User: The target is a GIY-YIG domain-containing protein from Pseudomonadota: MWHLYLLECKGGAYYAGITNNLDARFKAHLDGKGAKFTRANPPLKVLVSKQYANRSEASIAEAQLKRLPRSEKLAFFER
The starting binder is this antibody Fv: VH: EVTLKESGPALVKPTQTLTLTCTFSGFSLSPNTIGGGWIRQPPGKALEWLANIDLVNQKYYNPSLKNRLTISKDTSKNQVVLTMTNMDPVDTATYYCARIFAGSFSVWGQGTMVTVSS VL: DIQMTQSPSSLSASVGDRVTITCLASEDINNKLAWYQQKPGKAPKLLIYAASILKSGVPSRFSGSGSGTDYTLTISSLQPEDFATYYCQQYRGIPYTFGGGTKVEIK

In silico complex, binder last:
């Protein structure tokens, strides 16, 4: 199972990613081992996530999410 | 789409421990992404937040009740469980579970009335 | 604790009226505010989150506005199904807290 997730980071920025282990990935972000963006903008919490059957479907959804303006990103996860 | 249902006793005696279970339905693909909270409402009064357990299993409690509350989830059963110790008549309320969405509560159970009396 | 002061505590209105409900936070909550509708004997229903984002499936006559400490729920044209009690809730800080509610009654 793969997850698309959205983090709230320091300064209010959003970070989007995909993973097959949400707990481990969030801990990696907290430890500064997740991504360049989250090292510069420390994560505060996981806001929302959505589950997909495989990595390919999660990747497609991630691309769709990243094209959305900030004001629409949370609503993407309501489904 | 997603529905929540509370279960537990309707009547509890003072000093007893209350255990409430919230069961998520229609949430078929996300046992590891269940995030739930508990909110209560005394008859005719405002809502009071009790506890949350989030998507990554982090737990948050109302500080005024922290020593009395334990929240957990059983992802194999799509359940979130609240335990509240040392019940008192002032704890008489309808208890709701709700699905967490970015810190708000997007879906609520129907609520379960818990009466605490001798 | 962040205190949420909701006003008015009750109001009477007619179908078609514009209704405005306010919520004041005791400190800046940075738009981390939700609005709920609750009918008698029923659970609350989320209407608006992040101060101004309308939850999917909620009628467009509902809107939220404000920033900082001052927030407003507006119903542009009240419908028969809108007679209920409305609550605001902040989720900026623990404990999450609710306003005291506003009961909207038919005139």
């Amino acid at each position: 199972m793969w997850h698309l997730y959205l983090l709230e980071c320091k300064g209010g920025a959003y970070y989007a990613g995909i993973t097959n282990n949400l707990d481990a990935r969030f801990k990696a972000h907290l430890d500064g081992k997740g991504a360049k963006f989250t090292r510069a903008n420390p994560p505060l919490k996981v806001l929302v996530s959505k589950q997909y059957a495989n990595r390919s479907e999660a990747s497609i959804a991630e691309a769709q999410l990243k094209r959305l303006p900030r004001s629409e990103k949370l609503a993407f996860f309501e489904r | 789409e997603v529905t929540l249902k509370e279960s537990g006793p309707a009547l509890v005696k003072p000093t007893q421990t209350l255990t409430l279970t919230c069961t998520f339905s229609g949430f078929s693909l996300s046992p590891n992404t269940i995030g739930g909270g508990w909110i209560r409402q005394p008859p005719g009064k405002a809502l009071e937040w009790l506890a949350n357990i989030d998507l990554v299993n982090q737990k948050y409690y109302n500080p005024s009740l922290k020593n009395r509350l334990t929240i957990s989830k059983d992802t194999s059963k799509n359940q979130v469980v609240l335990t509240m110790t040392n019940m008192d008549p002032v704890d008489t309320a309808t208890y709701y579970c709700a699905r967490i969405f970015a810190g708000s509560f997007s879906v609520w159970g129907q609520g379960t009335m818990v009466t605490v009396s001798s | 604790d962040i205190q949420m002061t909701q006003s008015p505590s009750s109001l009477s209105a007619s179908v078609g009226d514009r209704v405005t409900i306010t919520c004041l936070a005791s400190e800046d909550i940075n738009n981390k505010l939700a609005w709920y509708q609750q009918k008698p004997g029923k659970a609350p229903k989320l209407l608006i989150y992040a101060a101004s984002i309308l939850k999917s499936g909620v009628p467009s006559r509902f809107s939220g506005s404000g920033s900082g400490t001052d927030y407003t729920l507006t119903i542009s044209s009240l419908q028969p199904e809108d007679f209920a009690t409305y609550y605001c809730q902040q989720y900026r800080g623990i404990p999450y807290t609710f306003g005291g509610g506003t009961k909207v009654e038919i005139k």
Where do they meet?

Model: The site spans a target strand around K45 to Q51, flanked by helices carrying L22 and F26, and L74, F77 and E78. VH loops cover the strand and nearby hydrophobic residues, while VL reaches target E8, L74 and E78. Numbering is sequential along each chain. All structures and binding changes here are computed predictions, unconfirmed by measurement.

User: Does VH T33→E strengthen the hold on the target?

Model: No, predicted binding stays roughly where it was. Threonine grazes target H3, S49 and Q51, whereas glutamate rests against K50 and Q51 and hydrogen-bonds to the Q51 backbone. The cost of desolvating a charge may cancel that gain. The starting design remains the incumbent, the best so far, on which each trial builds.

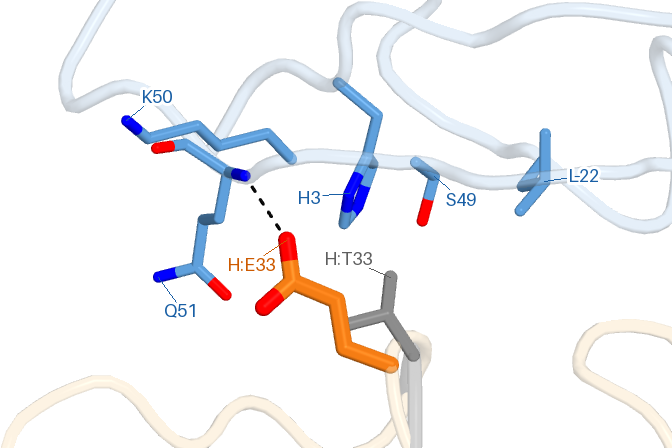
VH T33→E near target H3, S49, K50 and Q51, with the old side chain gray, the new orange and target residues blue. In every panel, a dashed line is a polar contact in that particular model; the discussion ignores those that don't recur across predictions.

User: Does VL Y96→R retain less affinity than the incumbent?

Model: Yes, far less is predicted. Tyrosine in CDR-L3 lightly touches target K45, and the variant has no reliable pose. Arginine may be repelled by that lysine when nothing offsets the charge.

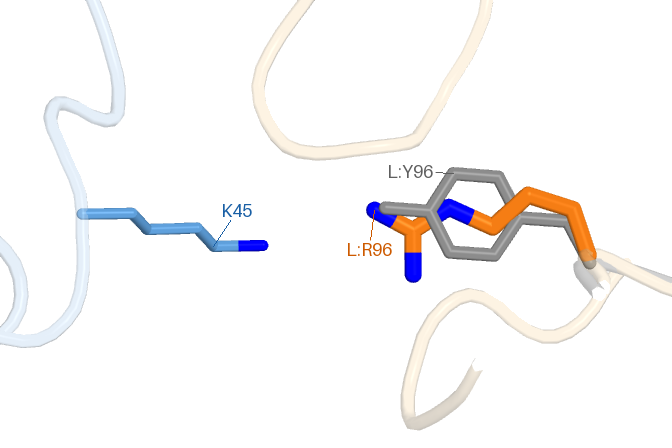
VL Y96→R overlaid on the incumbent's pose, beside target K45.

User: What is the binding consequence of VL L54→F?

Model: A large predicted decline. This CDR-L2 leucine only brushes target E78, yet the variant cannot be placed confidently. The contacts do not explain why.

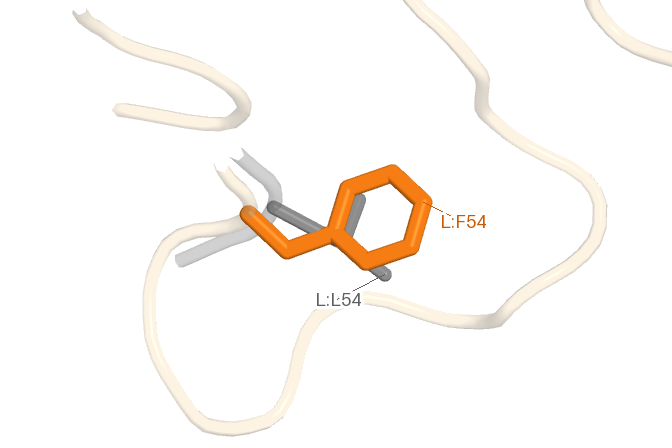
VL L54→F overlaid on the incumbent's pose.

User: Does VH A102→Y strengthen binding?

Model: No, modelled binding gets much weaker. This CDR-H3 alanine nestles against target L47 and L74, with a backbone-to-backbone hydrogen bond to L47. Tyrosine yields no dependable pose, probably because its ring prevents so close an approach.

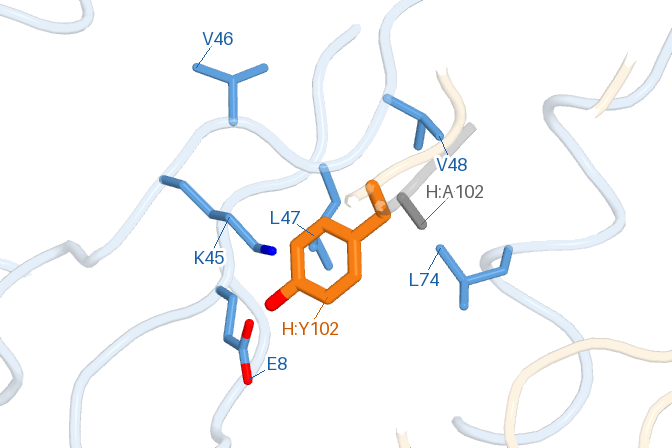
VH A102→Y overlaid on the incumbent's pose, near target L47, V48 and L74.

User: Does combining VH S30→T, Q58→L and F101→M with VL Y96→A leave less affinity?

Model: Yes, less is expected. VH T30 keeps the hydrogen bond to target Q51 and adds packing, VH L58 still skims F26, and VL A96 loses a faint contact with K45. VH F101 lies against target V48, L74, F77 and E78, a patch methionine hardly engages. That loss is a plausible cause, though this trial does not isolate it.

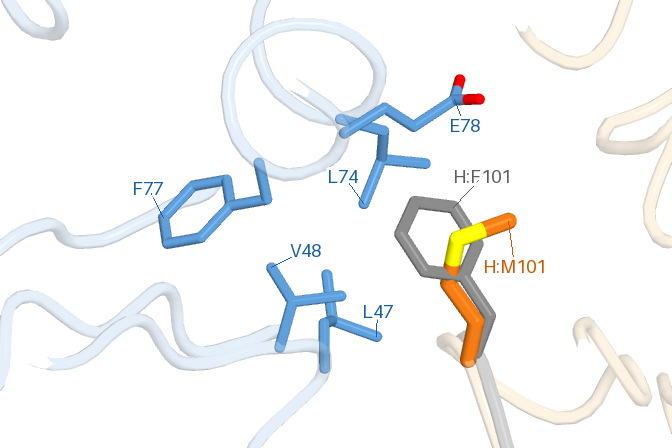
VH F101→M among target V48, L74, F77 and E78.

User: How would you sum up VH Y60→E?

Model: A predicted improvement, so it is carried forward. Neither side chain at this CDR-H2 position contacts the target steadily. Elsewhere, VH Q58 gains packing against target F26, VH A102 loses its packing against L47, and VL Y49 loses a hydrogen bond to the A75 backbone. The benefit may be indirect.

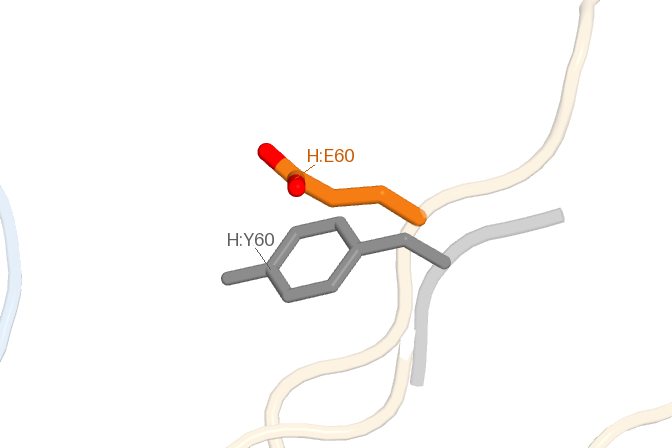
VH Y60→E, with no target residue close enough to draw.

User: Do VH T33→E, G35→A and G103→D with VL Y96→R tighten the hold?

Model: Yes, computed binding strengthens, and all four join the incumbent. VH E33 hydrogen-bonds to target S49 and the Q51 backbone, while VH A35 makes no steady contact. Where glycine offered no lasting contact, VH D103 forms a salt bridge with target K45, although it also nears the like-charged E8. VL R96 sits close to K45 too. The new aspartate may offset an arginine that was harmful alone, but no single mutation can take the credit.

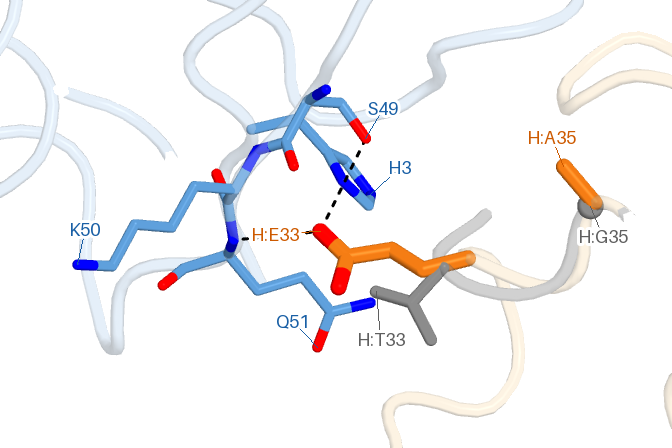
VH T33→E and G35→A near target H3, S49, K50 and Q51.

User: Does VH N57→S retain less affinity?

Model: No, it is predicted to retain about the same. Neither residue at this CDR-H2 position engages the target steadily, and the incumbent stays.

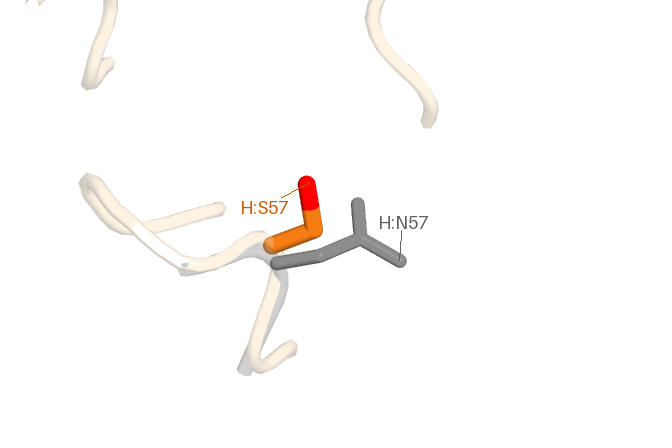
VH N57→S, with no target residue close enough to draw.

User: What follows from VH E33→D, F101→E and A102→G with VL K32→F?

Model: A steep predicted decline, with no trustworthy pose. The mutations remove the lysine that pairs with target E8, shorten the side chain bonding to S49 and Q51, and delete a methyl group against L74. They also put an acid where a ring met target V48, F77 and E78. Any of these could contribute.

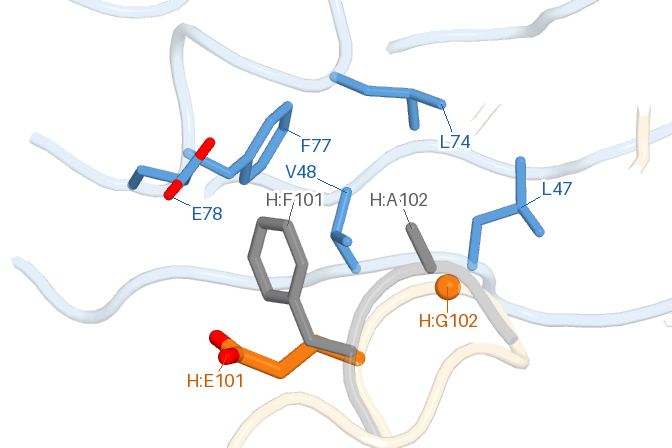
VH F101→E and A102→G overlaid on the incumbent's pose, near target V48, L74, F77 and E78.

User: Does VH N32→Y strengthen binding?

Model: No, modelled binding is about level, so the incumbent stands. Asparagine just reaches target H3, whereas tyrosine lies against H3, L22 and D23 and hydrogen-bonds to N21 and D23. Extra contacts need not bring a net gain.

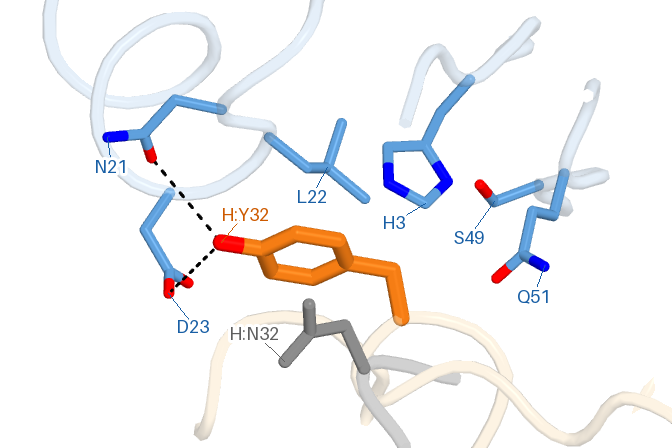
VH N32→Y beside target H3, N21, L22 and D23.

User: Does VH F101→M alone retain less affinity?

Model: Yes, computed affinity falls. Phenylalanine contacts target V48, F77 and E78, but methionine keeps only V48. The broad ring apparently bridges strand and helix better than a flexible chain does.

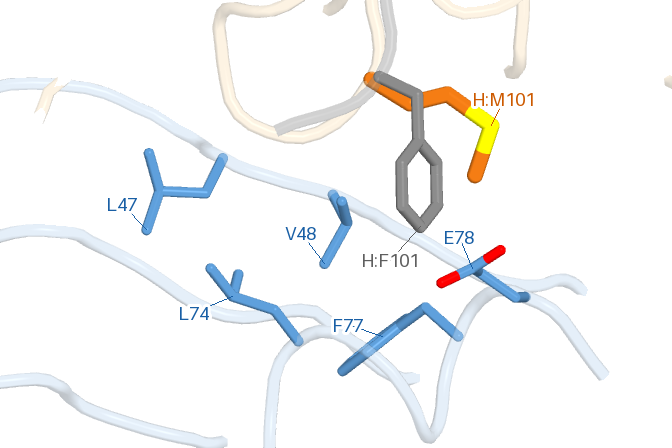
VH F101→M beside target V48, F77 and E78.

User: What is the consequence of VH S30→K, E33→Q and E60→D with VL L54→W?

Model: A predicted decline. VH K30 and Q33 give up their predecessors' hydrogen bonds to the target strand, although the VH P31 backbone gains one to target Q51. VH D60 loses a glancing contact with target K45, and VL W54, like leucine, only brushes E78. The lost hydrogen bonds are a likely contributor.

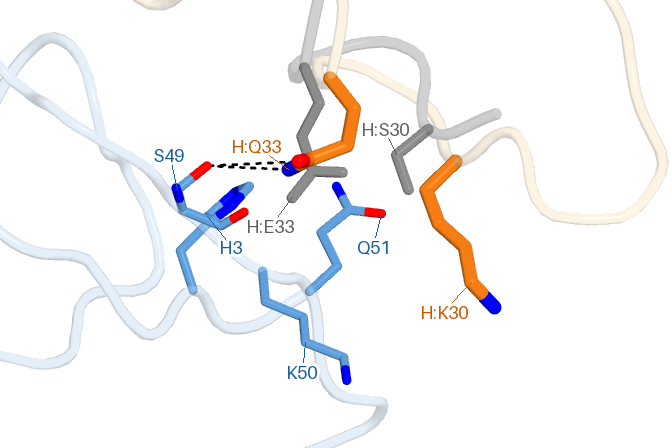
VH E33→Q and S30→K near target H3, S49, K50 and Q51.

User: Do VH N32→Y, E33→S and A102→F with VL K55→N strengthen the hold?

Model: No, predicted binding is far weaker, and no reliable pose emerges. VH Y32 was neutral alone, and VL K55 only skims target E78. Serine may be too short for the bonds VH E33 makes to the strand, and phenylalanine may crowd target L47 and L74, but their effects are not separated here.

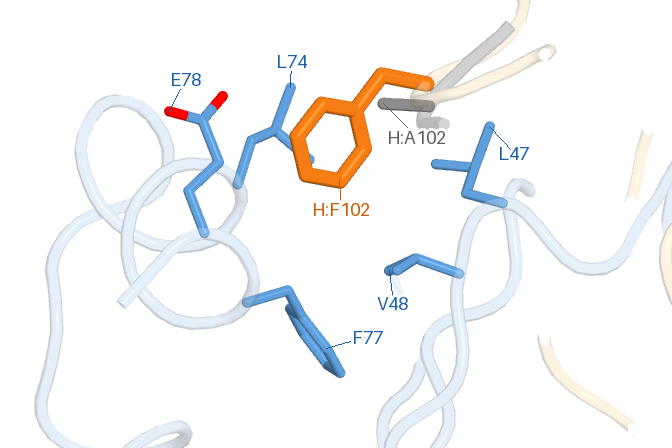
VH A102→F near target L47, V48 and L74.

User: Do VH L55→W, Q58→N and A102→V with VL R96→D leave less affinity?

Model: Yes, much less is expected, and the pose is uncertain. In the incumbent, VH L55, Q58 and A102 rest on target V48, F26 and L74 respectively. Reshaping all three may spoil the fit, whatever an acid near target K45 might offer.

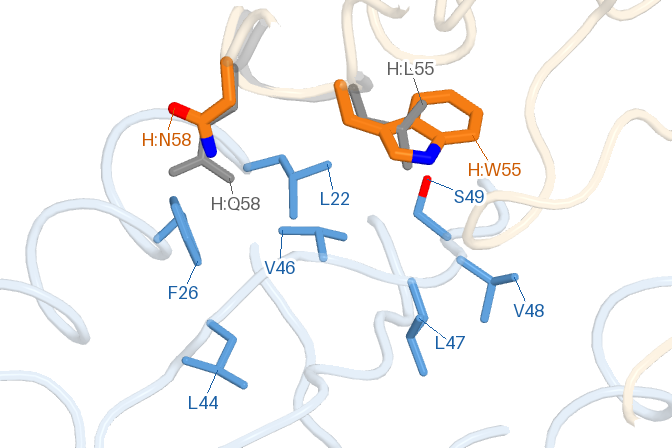
VH L55→W and Q58→N overlaid on the incumbent's pose, near target L22, F26, V46 and V48.

User: How would you describe VH A102→F alone?

Model: A large predicted decline. Alanine bonds to the target L47 backbone and touches L74, while the variant has no convincing placement. As with tyrosine, there seems to be no room for a ring.

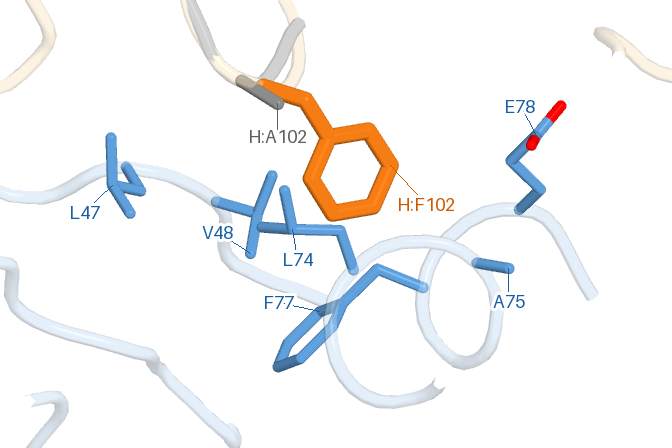
VH A102→F overlaid on the incumbent's pose, near target L47, V48 and L74.

User: Do VH S30→N, P31→Y, E60→R and F101→H strengthen binding?

Model: No, modelled binding weakens greatly. VH N30 loses the hydrogen bond to target Q51, and VH Y31 and R60 lose light contacts with Q51 and K45. VH H101 keeps target V48 and F77 but not E78, and VH Q58 stops packing against F26. The more polar ring and the charge reversal may both matter.

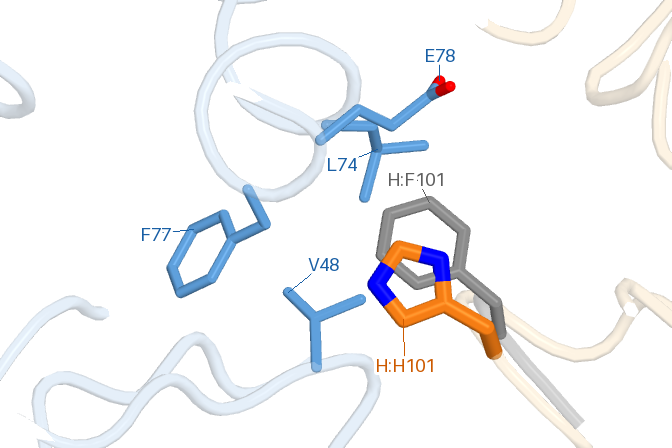
VH F101→H among target V48, L74, F77 and E78.

User: Does VH E33→Y retain less affinity than the incumbent?

Model: No, it is predicted to hold more, and it is kept. Glutamate's hydrogen bonds to target S49 and Q51 give way to packing against H3 and L22 and a hydrogen bond to the L22 backbone. Tyrosine probably suits this spot by pairing a ring with an uncharged polar tip. Nearby, VH L29 gains packing against target Q51, the VH S30 backbone bonds to Q51, and VH N32 meets M1.

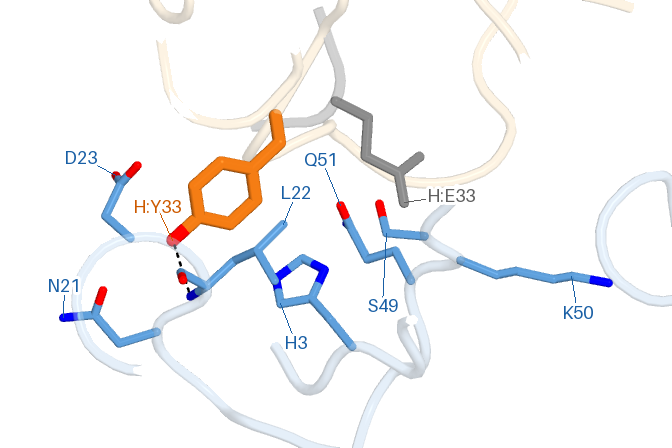
VH E33→Y near target H3, L22, S49 and Q51.

User: Which design is best overall?

Model: The one carrying VH T33→Y, G35→A, Y60→E and G103→D with VL Y96→R. It has a confidently modelled interface and is predicted to bind far better than the start: VH: EVTLKESGPALVKPTQTLTLTCTFSGFSLSPNYIAGGWIRQPPGKALEWLANIDLVNQKEYNPSLKNRLTISKDTSKNQVVLTMTNMDPVDTATYYCARIFADSFSVWGQGTMVTVSS VL: DIQMTQSPSSLSASVGDRVTITCLASEDINNKLAWYQQKPGKAPKLLIYAASILKSGVPSRFSGSGSGTDYTLTISSLQPEDFATYYCQQYRGIPRTFGGGTKVEIK

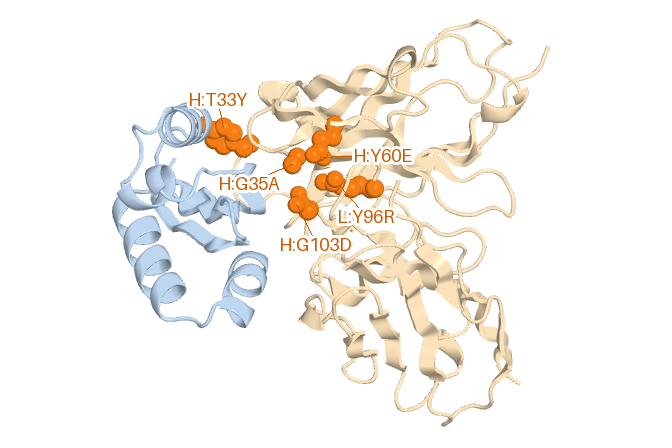
The whole final complex, with the target pale blue, the binder pale orange and side chains that differ from the start as orange spheres.

User: What does this target want from a binder?

Model: In CDR-H3, the predictions favor phenylalanine at VH 101 across target V48, F77 and E78, and a small alanine at VH 102 pairing with the L47 backbone. In CDR-H1, they favor tyrosine at VH 33 against target H3 and L22, with its neighbors hydrogen-bonding to Q51. Glutamate at VH 60 helps for unclear reasons, and aspartate at VH 103, facing target K45, is supported only as part of a group.

The best design also keeps hydrophobic VH L55 and V56 over target L22, F26, V46 and V48, VL K32 paired with target E8, and VL Y49 and S56 bonded to target E78.

The predictions argue against rings at VH 102, methionine at VH 101, phenylalanine at VL 54, and arginine introduced alone at VL 96.